# Designing a minibinder against a Tilletia DDE Tnp4 domain-containing protein

An arginine stands out on the target, a DDE Tnp4 domain-containing protein from Tilletia, placing a positive charge at one end of a largely hydrophobic helical face. All structures and changes in binding described here are computed by a model that predicts and rates each complex, and none is measured.

Target sequence: MIRQDPDTWAIRWPSEETMEQMAAAVTTREPLLKNVIGFVDGLNLRIYQPGDVDEQNAYYNGWLADTYCSQVLVFLPNGEIAWASFNCPGSWHDARIASGLYKVLLDRNRTPERYRLLADSAFPCGSDVEMQIMSKPKEPVAGKETDVATLRLWEAITRQRQAAEWGIRALQGAFGRLDLRLPVHKVKRGLILSVIFSLHNYRARNVGLSQIKKVYFPQWMSRQNTM

Starting binder, 79 residues: DPDDFLSFYLDDDDDDPEKQRKKDEKRNKIVEKYKKDPSERNKLIEKIRKRVKDFLKGKRDLSDSQLRKLLRLVKLLSR

Here is the predicted structure of the unmutated complex.
């Protein structure tokens, strides 16, 4: 497994100042969503089938019925990838892939306790980070207990959690190589993904053509990329 | 375009160690020049994107050496 290295992939967890800016952008769009700084989702990418049986089993995903490598990515409202664990075996659950993210969220020198990420209801979170990874419940809790304020909060979460999907689509739309099978050789695969994620972040920072950024920072889109 | 900086920067490694050292030295010198000029840095990144477009769309492959050089360049220019 290739772990996140901030200097290797130009992927950096935000400063508290940046977190405040990201949370403010989300709240401006959805006043019910306070202290939300980003969006997390998993991404499965097909690989060529390994010849070694043990390696094949590690990369096989029974739900998708193919061999995959798996990533968990955090996108900010400005379109950048702020955290990634990638090039993991496809047999791993997202919770295992995301264990480093849970540590970042729990480290108060890196993430003040108030800040939250949005996730799909299927995204696993440990009990330790349950308050920091927000999602709509899969099943309604006893229907008589759901008031209008809670329903409106869930609607806001649903509308905004799609930002991770927009980030994934932007990656795949700009980088069609991700739609083709990736090499069996883990080092080559890691290099390809590192290049793609690094170029994505460069474009988000400097060119500004991210759909996420258009939603949360429309004034920036009308200025040069150095605002 | 064989005279394009991007073609020169992405050239494969040379088996001769002295020739390789000189290639690396030239590449590093050019990178440091563009790292200090944000406008030229952004132009360089956009040229890299254009040059590797076919790779990123899956139309051609890059060697491990070329991928490492590309990654190093993007990482250095993103600091």
């Amino acid at each position: 497994m290739i772990r996140q290295d901030p200097d290797t992939w130009a992927i950096r967890w935000p400063s508290e100042e940046t977190m405040e800016q990201m949370a403010a952008a989300v709240t401006t769009r959805e006043p019910l969503l306070k202290n939300v700084i980003g969006f997390v989702d998993g991404l499965n990418l097909r690989i060529y089938q390994p010849g070694d049986v043990d390696e094949q089993n590690a990369y096989y995903n029974g739900w998708l019925a193919d061999t995959y490598c798996s990533q968990v990515l955090v996108f900010l409202p400005n379109g950048e990838i702020a955290w990634a664990s990638f090039n993991c075996p496809g047999s791993w659950h997202d919770a295992r892939i995301a264990s480093g993210l849970y540590k970042v969220l729990l480290d108060r020198n890196r993430t003040p306790e108030r800040y939250r990420l949005l996730a799909d209801s299927a995204f696993p979170c440990g009990s330790d980070v349950e308050m920091q990874i927000m999602s709509k419940p899969k099943e309604p809790v006893a229907g008589k207990e759901t008031d209008v304020a809670t329903l409106r909060l869930w609607e806001a979460i649903t509308r905004q959690r799609q930002a991770a999907e927009w980030g994934i689509r932007a990656l795949q739309g700009a980088f069609g190589r991700l739609d083709l099978r990736l090499p069996v050789h883990k080092v080559k695969r890691g290099l390809i993904l590192s290049v793609i994620f690094s170029l994505h972040n460069y474009r988000a920072r400097n060119v500004g053509l991210s759909q996420i950024k258009k939603v949360y920072f429309p004034q920036w889109m009308s200025r040069q990329n150095t605002m | 375009d064989p005279d394009d900086f991007l073609s020169f920067y992405l050239d494969d490694d040379d088996d001769d160690p002295e020739k390789q050292r000189k290639k690396d030295e030239k590449r590093n010198k050019i990178v440091e020049k563009y790292k200090k000029d944000p406008s030229e840095r952004n132009k360089l990144i956009e040229k890299i994107r254009k040059r590797v477009k076919d790779f990123l769309k899956g139309k051609r492959d890059l060697s491990d050496s070329q991928l490492r050089k590309l990654l190093r360049l993007v990482k250095l220019l993103s600091r």

That arginine is Arg203. The target's helix runs toward it from Lys188 through Leu191, Ile192, Val195, Leu199 and Tyr202, and a preceding loop carries Leu180, Leu182 and Pro183. The binder covers this surface with its third and fourth helices. Each design below adds substitutions to the current lead, initially the starting binder, and is compared with it.

Design 1. With Lys75Arg in helix 4, predicted affinity rises sharply. The lysine lay against the target's Asp7 and hydrogen-bonded to its backbone, whereas the arginine has no consistent partner in this model. Elsewhere, the binder's Arg41 now rests on the target's Tyr202 and hydrogen-bonds to it. That may contribute, but the local contacts do not explain the gain. This design becomes the current lead.

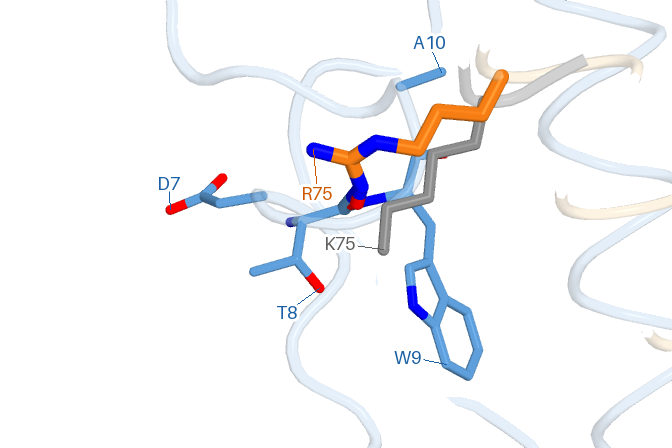
Lys75Arg is shown with the old side chain in gray, the new one in orange, and target residues Asp7, Thr8, Trp9 and Ala10 in blue. Here and below, any dashes link polar atoms that lie close in one sampled model; only those that persist from model to model count as bonds in the text.

Design 2. Asn42Ile, Leu56Trp and Arg75Ile are made together, and predicted affinity falls steeply. The binder's Trp56 extends the leucine's contact with the target's Leu180 to Phe175, Leu182 and Ile196, and Ile75 meets the target's Thr8 and Trp9. Ile42 still touches the target's Val207 but cannot supply asparagine's hydrogen bond to Tyr202. The added hydrophobic contact apparently fails to repay what is given up, although no single substitution can be blamed.

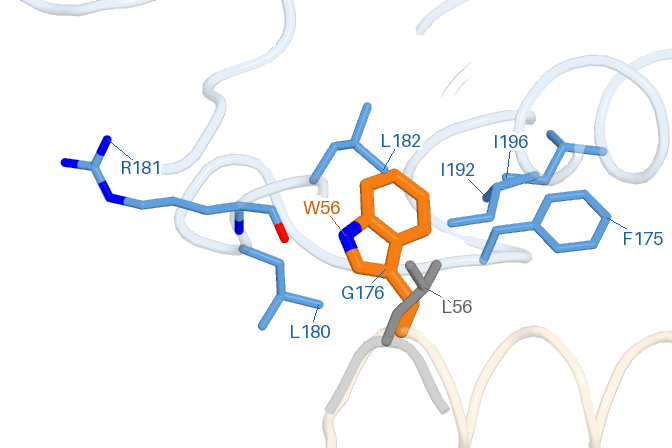
Leu56Trp is shown among target residues including Phe175, Leu180, Leu182 and Ile196.

Design 3. Combining Arg68Tyr, Leu71Ala and Ser78Ile in helix 4 brings a large fall in predicted affinity. The binder adopts a different pose, with position 68 leaving the target's Leu191 for Lys188 and Ile192. Ala71 retains the target's Val195 but loses Ser194, and position 78 gives up its faint contacts. Shrinking a leucine may leave the helices poorly fitted, but that effect is not isolated.

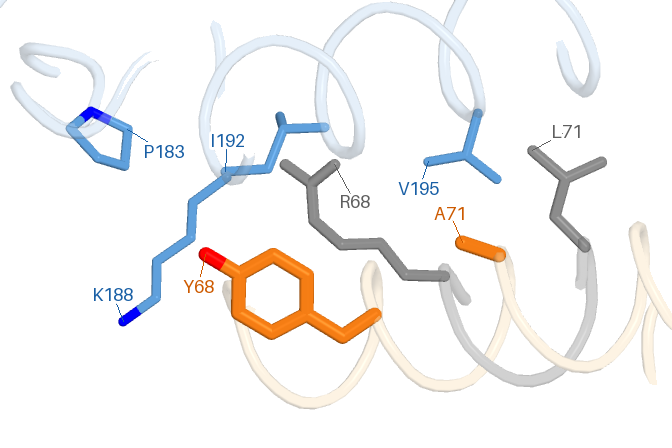
Arg68Tyr and Leu71Ala appear near target Lys188, Ile192 and Val195, with the old binder laid onto the new pose.

Design 4. When Glu46Leu, Leu56Tyr and Leu71Ile are introduced, predicted affinity falls sharply. Leucine at position 46 cannot maintain the salt bridge to the target's Arg203, and the binder shifts. Tyr56 meets the target's Asp66 instead of Leu180, while Ile71 leaves the target's Ser194 and Val195 for its Leu64 and Tyr68. Lost charge pairing, altered side-chain shape or both could be responsible.

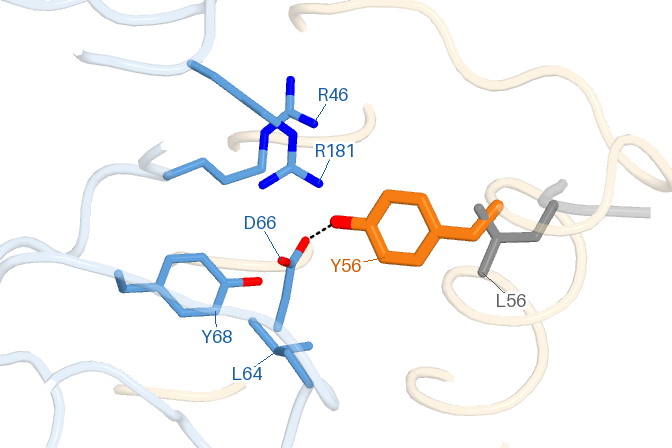
Leu56Tyr appears near target Leu64, Asp66 and Tyr68, with the old binder overlaid on the new pose.

Design 5. Glu46Asp is made alone in helix 3, and predicted affinity falls. The glutamate paired with the target's Arg203, but the aspartate makes no lasting contact. Since the charge is unchanged, the likely cause is that the shorter side chain does not reach the arginine in this particular background. Design 1 remains the current lead.

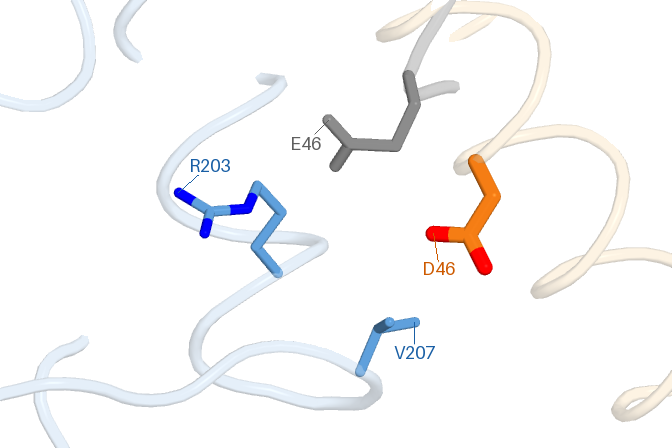
Glu46Asp is shown with target Arg203 and Val207.

Design 6. With Arg49Glu, Lys53Ile and Asp64Asn, predicted affinity rises. The binder's Arg49 had placed a positive charge beside the target's Arg203. Glu49 forms a salt bridge there instead, taking over from the binder's Glu46, and also lies against the target's Leu199. Position 53 trades a glancing contact with the target's Ala174 for one with Leu180, and Asn64 replaces a salt bridge to the target's Lys188 with a hydrogen bond. The binder's Phe55, Leu56 and Lys57 also gain contacts along the target's loop. Turning repulsion into attraction is a plausible explanation, though the substitutions are not tested separately. All three pass into the current lead.

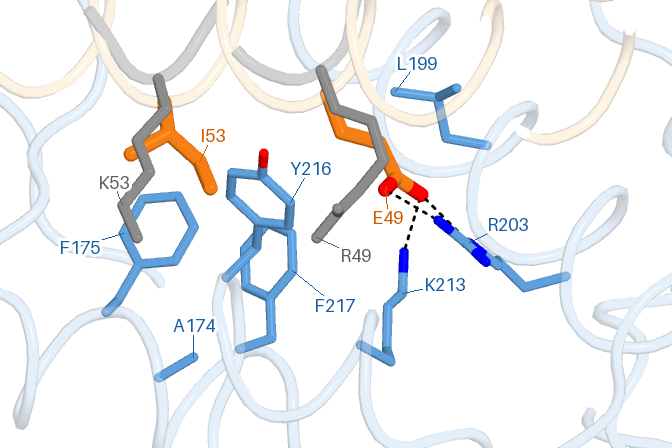
Arg49Glu and Lys53Ile are shown with target residues including Ala174, Phe175, Leu199 and Arg203.

Design 7. Asn64Leu, near the start of helix 4, leaves predicted affinity essentially unchanged. Where asparagine hydrogen-bonded to the target's Lys188 and touched Leu191, leucine nestles against the target's His185, Val187 and Lys188. The binder's Asp61 gains a salt bridge to that lysine. The exchanges seem to balance, and the current lead keeps Asn64.

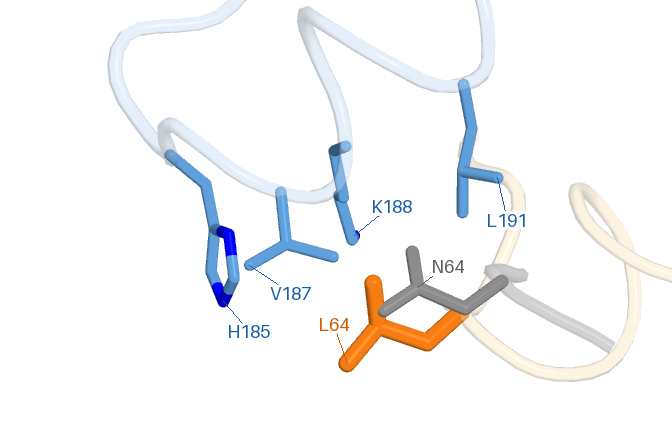
Asn64Leu is shown beside target His185, Val187, Lys188 and Leu191.

Design 8. After Phe55Val in helix 3, predicted affinity holds about level. The ring lay against the target's Pro183, Lys188 and Ile192, while valine only grazes Ile192. New polar contacts may compensate, including a backbone hydrogen bond from the binder's Leu56 to the target's Arg181 and a salt bridge from the binder's Asp61 to the target's Lys188. Phe55 is retained.

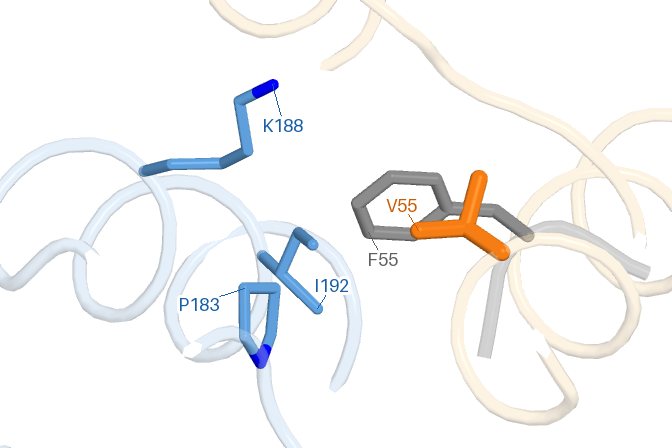
Phe55Val is shown with target Pro183, Lys188 and Ile192.

Design 9. Leu67Glu in helix 4 makes predicted affinity fall steeply. The leucine sat against the target's Leu191 and Ile192. With glutamate, the model cannot place the binder reliably, so no new contacts can be assigned. A carboxylate on this hydrophobic patch would have to shed water with little in return, which probably accounts for the loss.

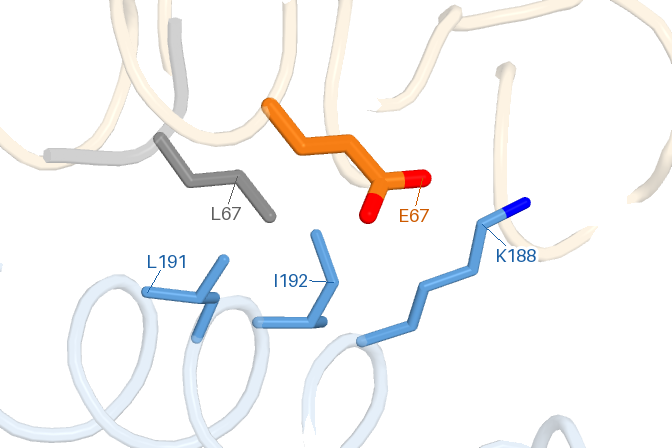
Leu67Glu is shown with target Lys188, Leu191 and Ile192.

Design 10. Glu49Arg, Lys57Asp and Lys69Ala together produce a large fall in predicted affinity. Position 49 leaves the target's Arg203 and Leu199 for Tyr216, and Asp57 loses the lysine's contact with the target's Leu180. Position 69 has no regular partner in either form. The binder shifts, and its Arg41 and Asn42 lose their hydrogen bonds to the target's Tyr202. The result fits a preference for glutamate opposite Arg203, although the other substitutions may contribute.

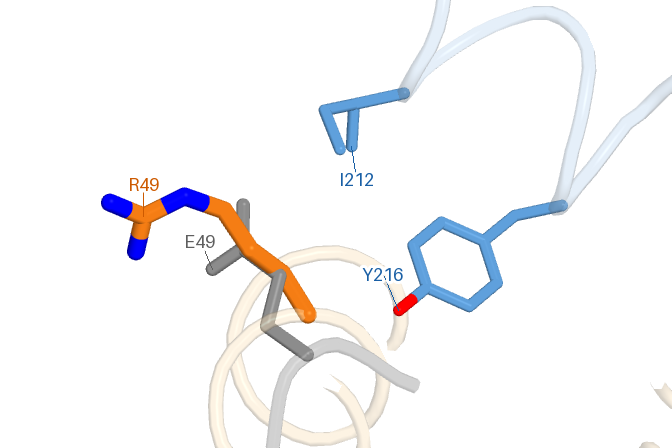
Glu49Arg appears near target Ile212 and Tyr216, with the old binder laid onto the new pose.

Design 11. The substitutions are Glu46Asp, Ile53Trp and Arg79Lys, and predicted affinity stays about the same. Trp53 spreads over the target's Leu171, Phe175 and Leu180, but the binder's Leu56 and Lys57 lose contacts with the target's loop. Terminal position 79 loses only a marginal contact. Asp46 forms a salt bridge with the target's Arg203 here, unlike in Design 5, so its reach appears to depend on its surroundings. None of these substitutions is kept.

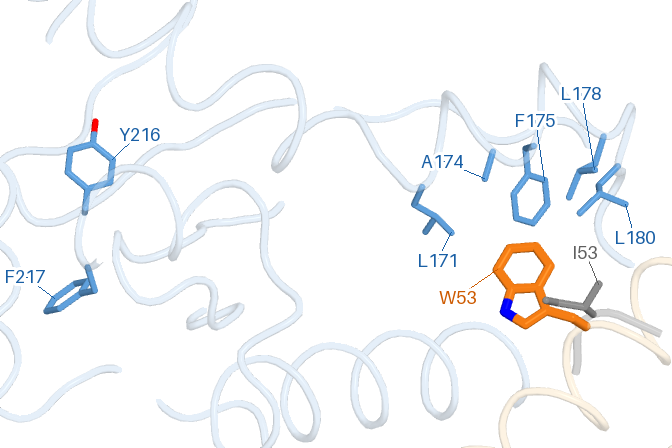
Ile53Trp is shown among target residues including Leu171, Phe175 and Leu180.

Design 12. Arg75Tyr has no appreciable effect on predicted affinity. In the current lead, Arg75 hydrogen-bonds to the backbone of the target's Asp7 and lies along Thr8 and Trp9. Tyrosine preserves the contact with Thr8 and Trp9 without that bond, suggesting that the bond is dispensable. Arg75 stays.

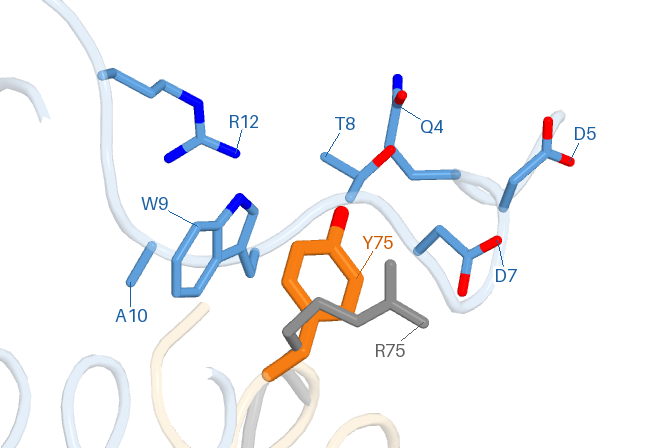
Arg75Tyr is shown with target residues including Asp7, Thr8 and Trp9.

Design 13. With Glu49Asp alone, predicted affinity falls sharply. Aspartate keeps neither the salt bridge to the target's Arg203 nor the contact with Leu199. The binder moves, and its Arg41 and Asn42 no longer hydrogen-bond to the target's Tyr202. Negative charge is evidently not enough: glutamate's extra methylene probably lets it cover the leucine while reaching the arginine.

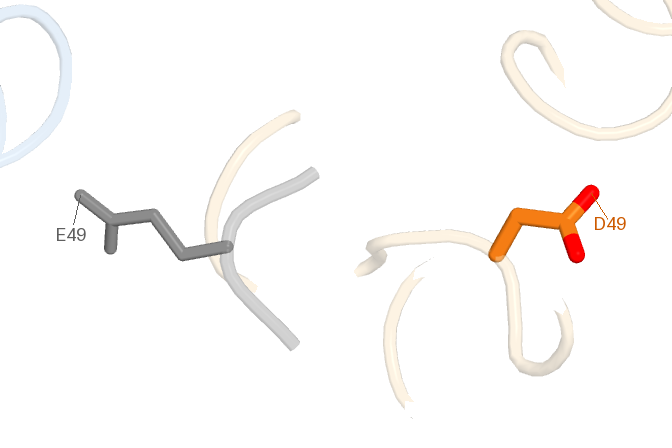
Glu49Asp is shown with the old binder laid onto the new pose and no target residue near enough to draw.

Design 14. Ile48Phe, Lys50Leu and Arg68Asp are combined, and the fall in predicted affinity is large. Phe48 only brushes the target's Leu199, against which isoleucine fitted closely, and Asp68 keeps little of arginine's contact with the target's Leu191. Position 50 has no stable contact before or after. As the pose shifts, the binder's Ile45 and Val52 also lose contacts with the target's helix. A poorer fit along that helix is a likely cause, but it cannot be traced to one substitution.

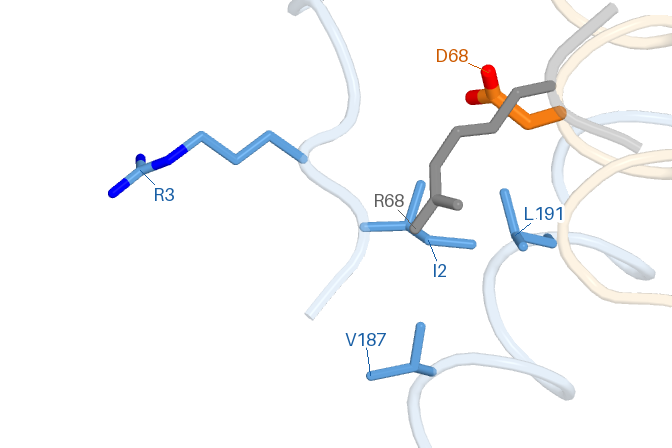
Arg68Asp is shown with target Ile2, Arg3, Val187 and Leu191.

Design 15. Ile45Met in helix 3 leaves predicted affinity about where it was. Methionine keeps isoleucine's contact with the target's Tyr202 but loses Leu199. Meanwhile, the binder's Asn42 settles against the target's Tyr202 and the binder's Val52 reaches the target's Ile196, perhaps offsetting the loss. The current lead keeps Ile45.

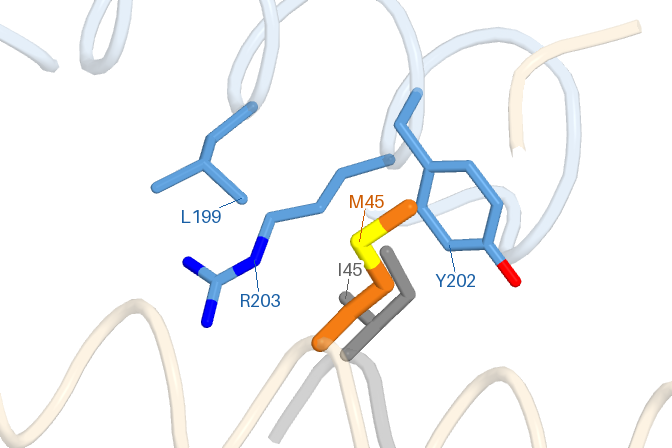
Ile45Met is shown beside target Leu199, Tyr202 and Arg203.

Design 16. With Arg41Lys, Leu56Lys and Gly58Glu, predicted affinity falls. Lys41 still rests on the target's Tyr202 but lacks arginine's hydrogen bonds to it and to the target's Asn206. Lys56 merely skims the target's Leu180, where leucine engaged both Leu180 and Leu182, and Glu58, in the binder's loop, finds no lasting partner. The pose also shifts. Both the lost hydrogen bonds and the charge beside a hydrophobic patch may count against this design.

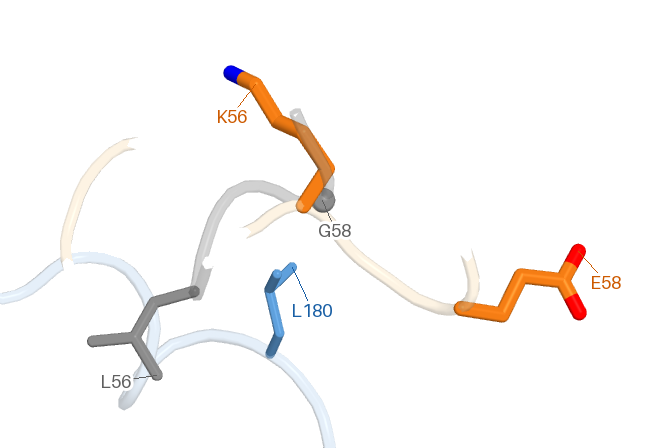
Leu56Lys and Gly58Glu appear with target Leu180, the old binder overlaid on the new pose.

The best design overall is Design 6, which carries Arg49Glu, Lys53Ile, Asp64Asn and Lys75Arg. Its predicted affinity is far above that of the starting binder, and its interface is modelled with confidence.

Final sequence: DPDDFLSFYLDDDDDDPEKQRKKDEKRNKIVEKYKKDPSERNKLIEKIEKRVIDFLKGKRDLSNSQLRKLLRLVRLLSR

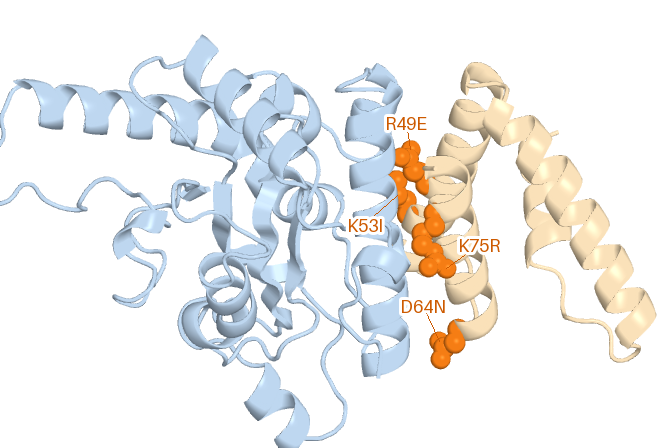
The final complex is shown with the target in pale blue, the binder in pale orange, and the side chains that differ from the start as orange spheres.

The predictions favor a binder that covers the target's hydrophobic helix and meets the polar residues at either end. Binder residues Ile45, Ile48, Val52, Leu67, Leu71 and Val74 supply aliphatic contacts along the target from Leu191 to Tyr202, while the binder's Leu56 covers the leucines of the target's loop. At one end, the favored arrangement has glutamate at binder position 49 facing the target's Arg203, with the binder's Arg41 and Asn42 hydrogen-bonding to the target's Tyr202. The other end, around the target's Lys188, is more permissive, accepting phenylalanine or valine at binder position 55 and asparagine or leucine at 64. At binder position 75, arginine is favored over lysine, and tyrosine does about as well as arginine.

The predictions most clearly disfavor a carboxylate at binder position 67 and a shortened acid at 49. Combined substitutions also suggest caution with a positive charge at 49 or 56 and with reshaping positions 48, 68 and 71. Added bulk is no sure route to higher predicted affinity, since no design that introduces an aromatic side chain improves on its lead.